Side-chain edits in a nanobody modelled against an HTH domain-containing protein

A phenylalanine on a loop stands out in the site studied here, which is otherwise largely helical and mixes nonpolar with charged side chains. The site belongs to an HTH domain-containing protein from Mammaliicoccus, whose sequence here may represent only one domain, and the binder was a nanobody (VHH). All structures and outcomes came from computational prediction, and none from an assay.

Target sequence: METRDLNIVKILYQHQHEYMNSDAIAKLLGLSSKTIRSHIKIINEASNEYGFTILIKKSKGYQLQIMDEGLFNYFLNERFLKDENLNFNNQDSRIRYIMKKIIAG

Starting nanobody: DVQLVESGGGLVQPGGSLRLSCAASESNIFLYNWAWYRQGPGEQRELVAVILWFGSTKYADSVKGRFTISRDNAKNMVYLLMSNLRPEDTAVYYCNRVDGDPWGQGTQVTVSS

Backbone model:
């Protein structure tokens, strides 16, 4: 999952109790609404592997729905942070590198 | 370009508490992982606490159970609640995105009797 697609998932996760239209998502990311709609289709082709789906409601937009909490939590942990490689007593640059790699995926 | 303003530091006695604040000029702090760092006299800057974009938190062993990182996405604010402060917590405290540049000026915390 590319960084742009991941940012769409992040936005929908933060607003998971409401629908967001493509214009609102596009404004937050500095992208076009057409790009947002196109990438949501791509995300939904694989979303079941990550334990979520993006609901599409005409006139309202998009909403993240978590279908399998275990699979979704695994996705978050694998994509965003593995604790065994963090060292809070080590240099700033090493922790930034590890976090950067996890986020970029 | 993100501008960061740390505040809330000061002089406090051992066992005391402080709440640090970080104002970020960026309106979408929820897209990023945020951290507090500190640098004591003659020491390297060290990671103290992290809050991930999805809300999960991590802490250095030296502060676990005493410090709490949090955020308010609507106000674009990141916080560090420090409790049961010790002299070894004396440092300049900085906030940033985990991969962020540049740094703010930080806020001085001094724990002394």
């Amino acid at each position: 999952m590319e960084t742009r697609d991941l940012n769409i998932v992040k936005i929908l996760y933060q607003h998971q109790h409401e629908y967001m239209n493509s214009d609102a998502i596009a404004k937050l990311l500095g992208l076009s609404s057409k790009t947002i709609r196109s990438h949501i289709k791509i995300i939904n082709e694989a979303s079941n592997e990550y334990g979520f789906t993006i609901l599409i409601k005409k006139s309202k937009g998009y909403q993240l729905q978590i279908m399998d909490e275990g699979l979704f939590n695994y996705f978050l942990n694998e994509r965003f942070l593995k604790d065994e490689n963090l060292n809070f007593n080590n240099q700033d640059s090493r922790i930034r590198y590890i976090m950067k790699k996890i986020i970029a995926g | 370009d993100v501008q960061l303003v740390e505040s809330g530091g000061g002089l406090v006695q051992p066992g005391g508490s402080l709440r640090l604040s970080c104002a970020a000029s960026e309106s979408n702090i929820f897209l990023y992982n945020w951290a507090w760092y500190r640098q004591g006299p003659g020491e390297q800057r060290e990671l103290v606490a992290v809050i991930l974009w999805f809300g999960s938190t991590k802490y250095a062993d030296s502060v676990k159970g005493r410090f709490t990182i949090s955020r308010d996405n609507a106000k674009n604010m990141v916080y560090l609640l420090m409790s049961n402060l010790r002299p070894e917590d004396t440092a300049v405290y900085y906030c940033n995105r985990v991969d962020g540049d540049p740094w703010g000026q930080g806020t001085q915390v001094t724990v002394s009797s």

Numbering is sequential along each chain and follows no antibody scheme. In the starting model, the loop phenylalanine, target F88, lay against binder L47, K58 and A60. In CDR1, F30 rested on target I11 and Q14, L31 held target K10 by packing and a backbone hydrogen bond, and N28 hydrogen-bonded to the backbone of target L28. In CDR2, L52 met target L81, while W53 and F54 shared target Y13 and L76, with W53 also reaching K10, Q14 and F80. A script chose the edits, all in the binder, and each variant was built on and compared with the current lead, initially the starting design.

Due to Y32→D, the predicted interaction was undermined. This CDR1 tyrosine had no stable contact with the target, yet the aspartate variant could not be placed with confidence. The contacts did not explain the loss, and the edit was set aside.

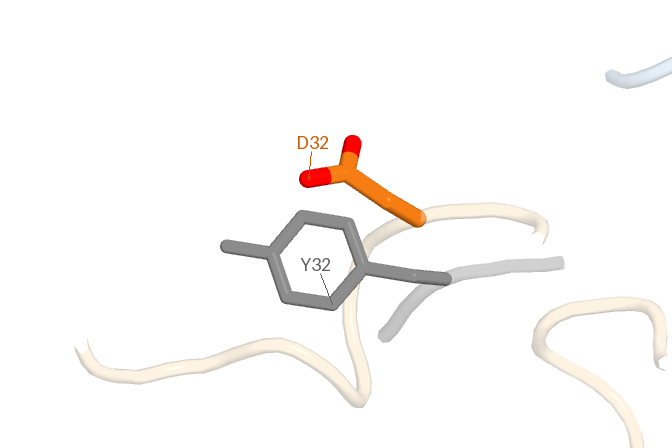
Y32→D, with no target residue near enough to draw; close-ups show the old side chain in gray, the new one in orange and target residues in blue. Each close-up shows one of several predicted models, with close polar atoms joined by dashes; the discussion ignores those that don't recur across predictions.

According to the prediction, the Y32→D/L52→R/Y59→I variant bound the target worse than the current lead. In CDR2, L52 had rested on target L81 and Y59 had grazed target F88, but no reliable pose emerged to show their replacements. Since Y32→D alone had fared similarly, the result said little about the other edits.

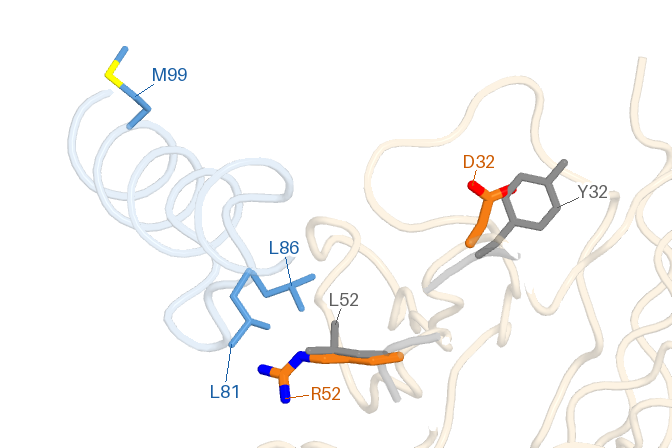
L52→R and Y32→D, with target L81, L86 and M99.

In the N28→P/F30→Y/L52→R variant, the modelled interaction was strengthened. R52 kept the contact with target L81 and added a salt bridge to target E84, as suits a side chain with a nonpolar stem and a positive tip. Y30 stayed on target I11 and Q14, and binder L31 gained contact with target N7. P28 gave up the hydrogen bond to target L28, and binder W53 lost its backbone bond to target Q14. The salt bridge was a plausible source of the gain, though no edit was isolated. All three were carried forward in the new lead.

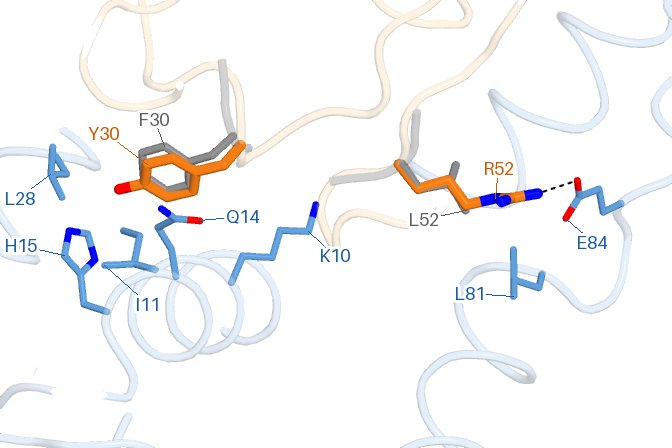
F30→Y and L52→R, with target K10, I11, Q14, H15, L28, L81 and E84.

With Y30→W/L31→Y/Y59→G, the predicted interaction was severely undermined, and the lead stood. Binder Y30 had covered target I11 and Q14, L31 had fitted against N7 and K10, and Y59 had only brushed F88. No dependable pose remained. Enlarging two adjacent CDR1 side chains may have crowded the target helix, although the glycine could also have loosened the binder.

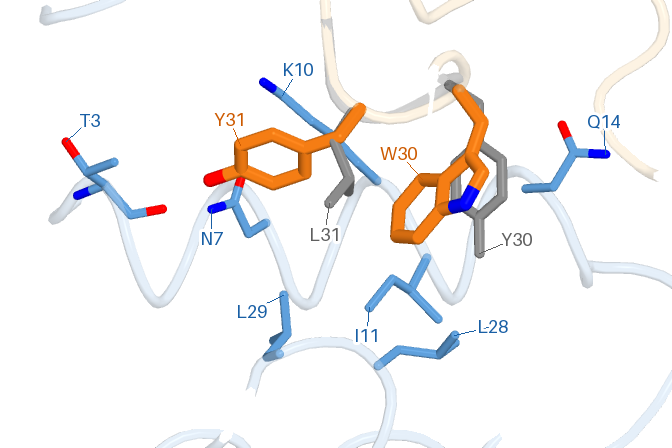
Y30→W and L31→Y, with the variant laid onto the earlier design's pose, beside target N7, K10, I11 and Q14.

The Y30→E/N33→F/G100→S variant was predicted to bind far worse than the current lead. Glutamate put a charge where a ring had covered nonpolar target I11. N33 had made no lasting contact, whereas G100 in CDR3 had formed a backbone hydrogen bond to target R96. With the new pose uncertain, the loss could not be assigned to one edit.

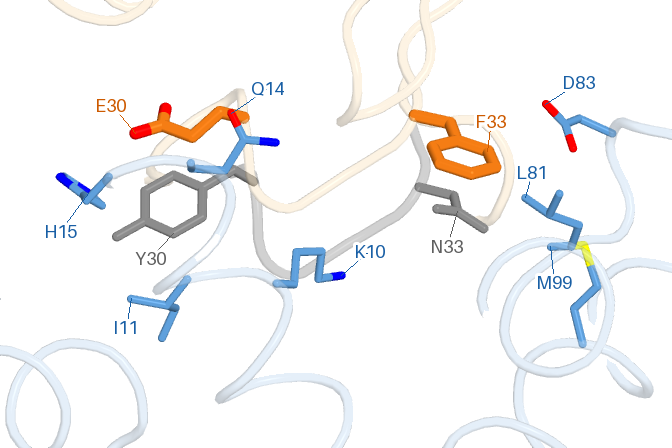
Y30→E and N33→F, with target K10, I11, Q14, H15, L81, D83 and M99.

In the N33→A/R52→P/G100→Q variant, the computed interaction was weakened. The binder shifted, bringing A33 and P52 against target F80, while the backbone bond from position 100 moved from target R96 to Y97. Position 52 lost target L81 and the E84 salt bridge, and binder W53 and F54 lost target Y13 and L81, respectively. Added CDR1 contacts with target I11 and L28 apparently did not compensate.

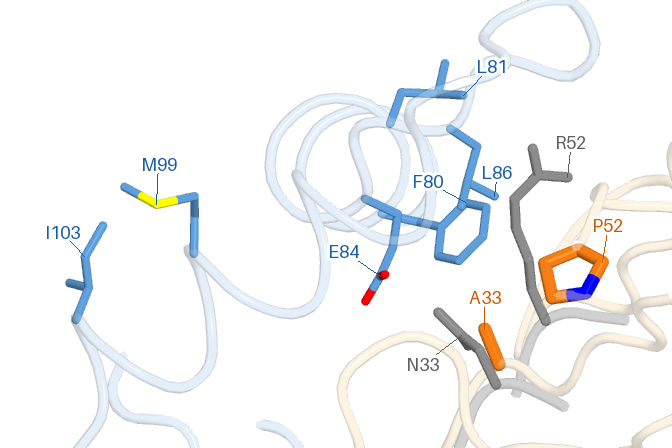
R52→P and N33→A, with target F80, L81, E84, L86, M99 and I103.

Due to F54→L/Y59→I/D99→E, the modelled interaction was undermined. F54 had spanned target Y13, L76, F80 and L81, but in a shifted pose leucine reached only Y13 and E78, and binder W53 lost target F80. E99 did not keep the contact of D99 with target K100, and I59 remained marginal at target F88. Poorer coverage of the nonpolar patch may have contributed, but the edits were not separated.

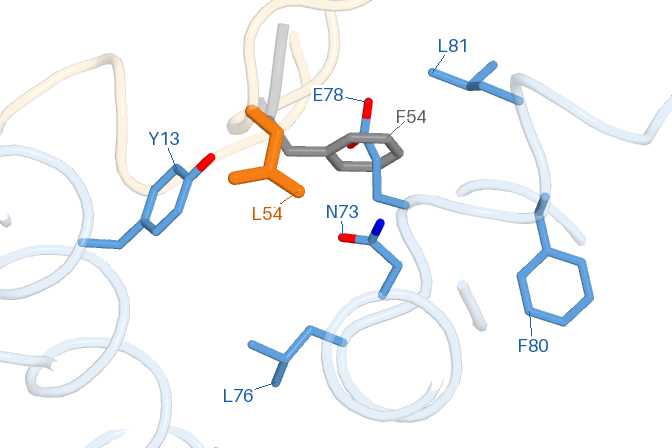
F54→L, with target Y13, N73, L76, E78, F80 and L81.

According to the prediction, the Y59→N variant bound about as well as the current lead. Asparagine, like tyrosine, only skimmed target F88, suggesting that the ring contributed little. The pose moved and binder N33 gained packing and a hydrogen bond with target E84, without a clear benefit. The edit was not kept.

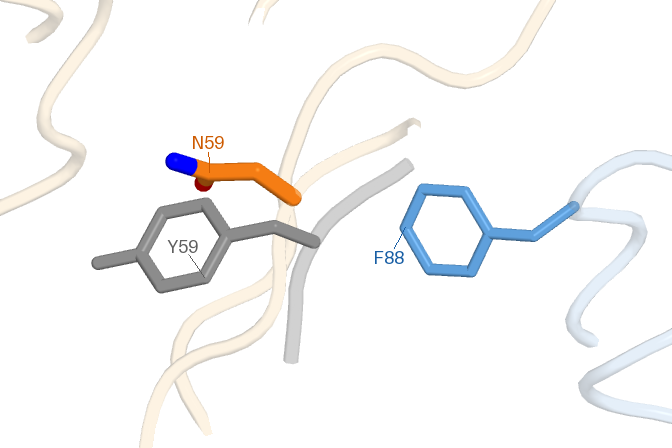
Y59→N, with target F88.

In the V98→F variant, the predicted interaction was essentially preserved. This CDR3 valine had no consistent partner, and phenylalanine reached target E84 as the binder shifted. A nonpolar ring presumably gains little beside a carboxylate, and the lead was unchanged.

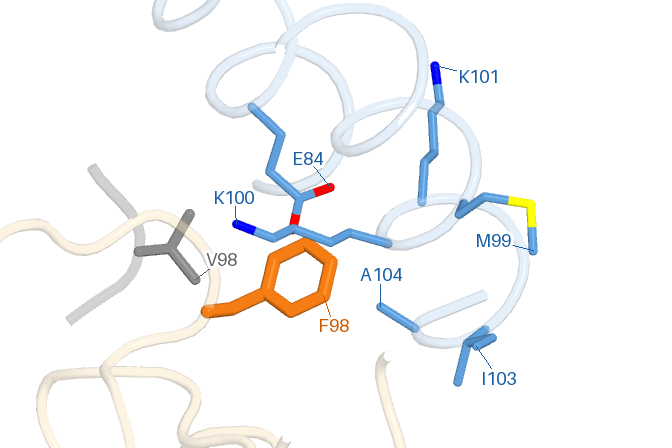
V98→F, with target E84, M99, K100, K101, I103 and A104.

With P28→R/Y30→M/L31→R, the computed interaction was greatly undermined, leaving no trustworthy pose. P28 had scarcely reached target L28, but Y30 and L31 had anchored CDR1 on target N7, K10, I11 and Q14. Methionine removed the ring, and arginine at 31 would have brought a positive charge near target K10. Either could have contributed.

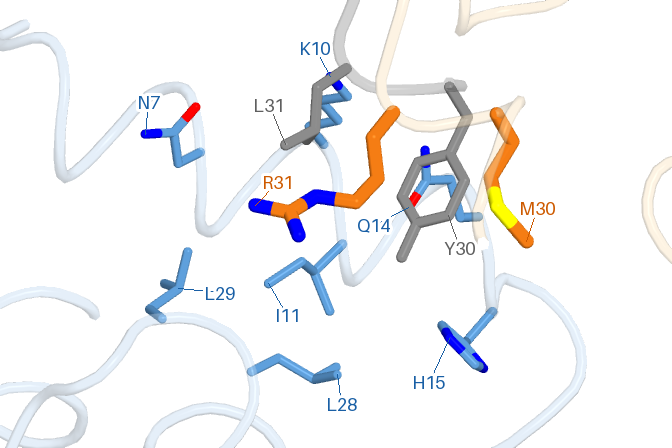
Y30→M and L31→R, with target N7, K10, I11, Q14, H15, L28 and L29.

The L31→H/N33→W/Y59→L variant was predicted to bind much worse than the current lead. Histidine replaced the leucine lying on target N7 and K10, tryptophan added bulk at a position without a regular partner, and position 59 had been peripheral. The binder could not be placed reliably, so crowding in CDR1 remained only a possible cause.

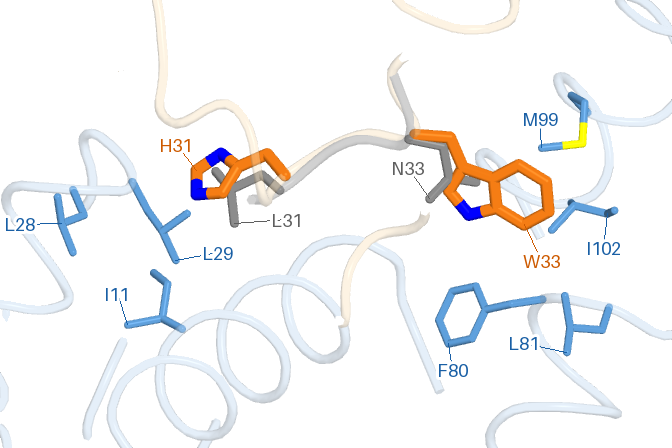
L31→H and N33→W, with the variant laid onto the earlier design's pose, beside target I11, L28, L29, F80, L81, M99 and I102.

In the R52→Q/D99→Y/G100→F variant, the modelled interaction was weakened. Neutral Q52 retained neither target L81 nor the salt bridge to E84. Y99 exchanged target K100 for glancing contacts with L81, K82 and D83, and F100 lost the backbone bond to target R96. Binder F54 also left target L76 and L81, although P28 settled on target L28. The losses spanned CDR2 and CDR3, so no single cause could be identified.

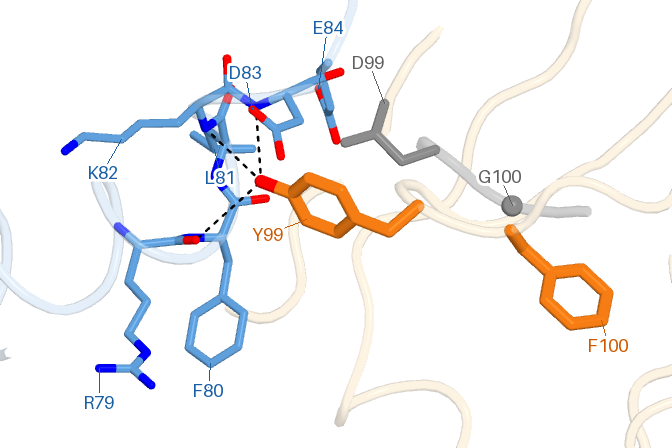
D99→Y and G100→F, with the old binder laid onto the new pose, beside target R79, F80, L81, K82, D83 and E84.

After V50→A/F54→A/D101→N, the predicted interaction was largely undisturbed. Alanine at 54 surrendered the nonpolar patch apart from a light touch on target Y13. Position 50 traded a faint contact with target F88 for one with L86, and position 101 stayed unengaged. In the shifted pose, binder R52 gained a hydrogen bond to target N77, which may have offset the loss. A ring at 54 was thus dispensable in this combination, which was not carried forward.

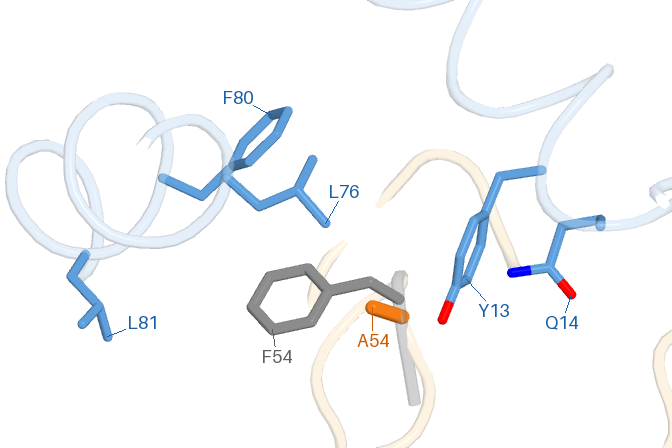
F54→A, with target Y13, Q14, L76, F80 and L81.

According to the prediction, the Y30→L variant bound worse than the current lead. Tyrosine had lain across target I11 and Q14, and leucine yielded no convincing pose. This single edit suggested that a nonpolar side chain was not enough, and that the flat ring shared by phenylalanine and tyrosine fitted the surface better.

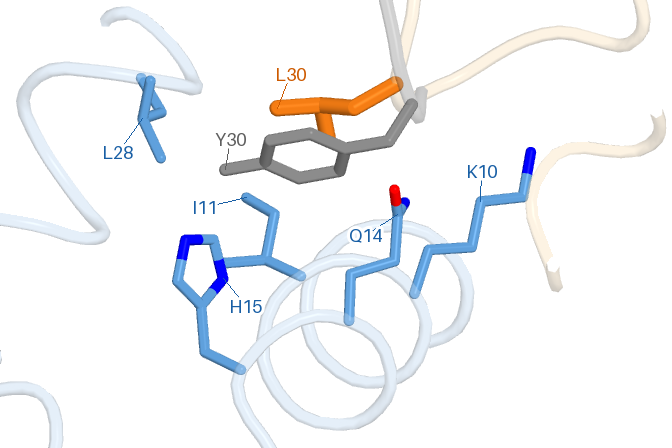
Y30→L, with target K10, I11, Q14, H15 and L28.

In the Y59→R variant, the computed interaction was about the same. Arginine stayed at the margin of target F88, and binder W53 regained its backbone bond to target Q14. Position 59 again appeared tolerant, and the lead was retained.

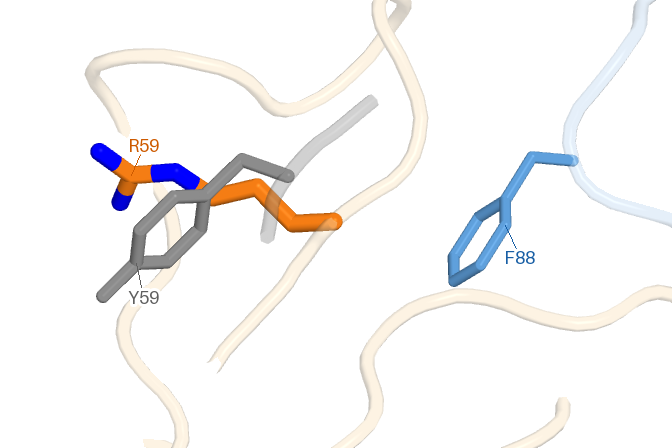
Y59→R, with target F88.

Due to F54→W, the predicted interaction was greatly reinforced. Tryptophan met the same target residues as phenylalanine, namely Y13, L76, F80 and L81, and its larger ring system probably covered them more completely. Framework E46 also gained a hydrogen bond to target N89. The gain was attributable to this one edit, and the variant became the current lead.

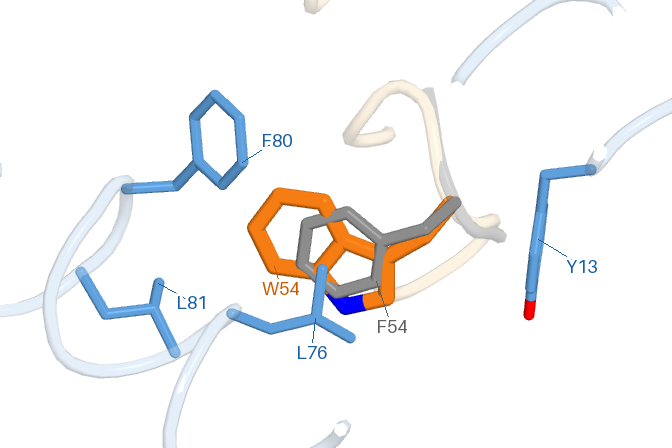
F54→W, with target Y13, L76, F80 and L81.

The Y32→D/Y59→R/D99→N variant was predicted to bind better than the current lead. Positions 32 and 99 had no stable partner before or after, and R59 still only grazed target F88. The new contacts arose in the framework, where E46 formed a salt bridge with target R96 and P41 a backbone hydrogen bond with target K100, although binder R38 came near the like charge of R96. The effect therefore seemed indirect, and no edit could be credited. All three were carried forward, including Y32→D, which had been unfavorable in the starting design.

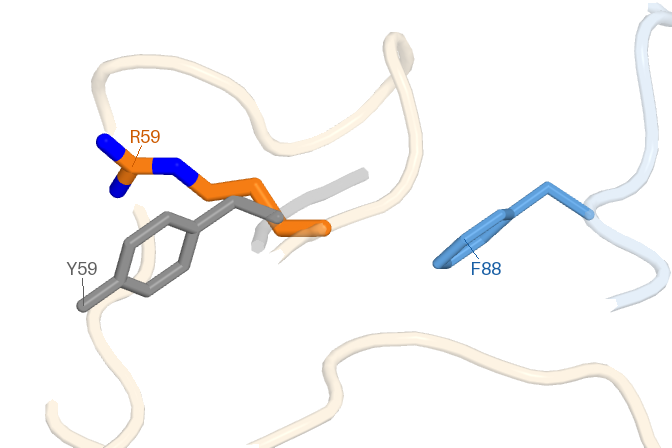
Y59→R, with target F88.

In the R52→Y/W53→L/V98→L variant, the modelled interaction was sharply weakened, and no credible pose remained. Tyrosine could not reproduce the salt bridge from R52 to target E84, and leucine was much smaller than the tryptophan that had spanned target K10, Y13, L76 and F80. V98 had only brushed target L86. The CDR2 edits were the likelier causes, though neither was tested alone.

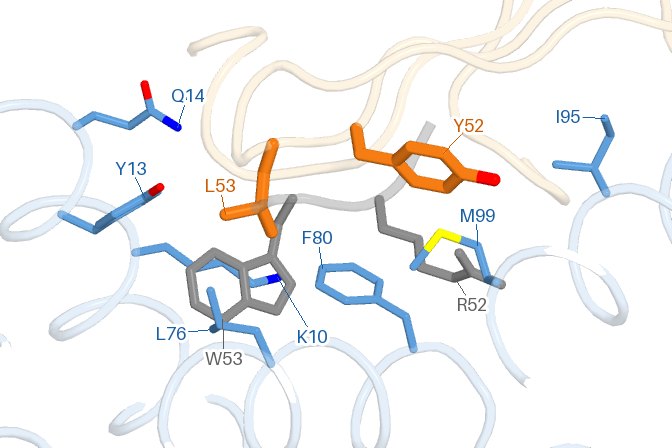
W53→L and R52→Y, with target K10, Y13, Q14, L76, F80, I95 and M99.

The best design overall carried N28→P/F30→Y/Y32→D/L52→R/F54→W/Y59→R/D99→N. It had a confidently modelled interface and was predicted to bind far better than the starting nanobody.

Final nanobody: DVQLVESGGGLVQPGGSLRLSCAASESPIYLDNWAWYRQGPGEQRELVAVIRWWGSTKRADSVKGRFTISRDNAKNMVYLLMSNLRPEDTAVYYCNRVNGDPWGQGTQVTVSS

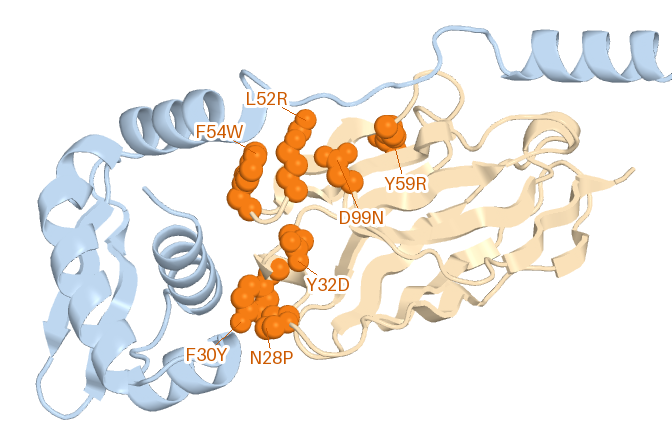
The whole final complex, with the target in pale blue, the binder in pale orange and side chains that differ from the start as orange spheres.

The predictions favored broad aromatic coverage of target Y13, L76, F80 and L81 by binder W53 and W54, with tryptophan at 54 giving the clearest single gain. Beside them, they favored arginine at 52, able to lie on target L81 and pair with E84. In CDR1, the preferred side chains were tyrosine or phenylalanine at 30, over target I11 and Q14, and leucine at 31, against target N7 and K10.

Unedited residues completed the modelled interface. Binder L47, V50, K58 and A60 covered the target loop at L86 and F88, while acidic framework residues E43, E46 and E88 formed salt bridges with the basic stretch of target R94, R96 and K100. Binder position 59 tolerated asparagine or arginine, and the effect of aspartate at 32 appeared to depend on the surrounding sequence.

The predictions argued against leucine at 30. They also disfavored every variant that replaced L31, R52, W53 or G100, or put a large ring at 33, although those edits were seen only in combination.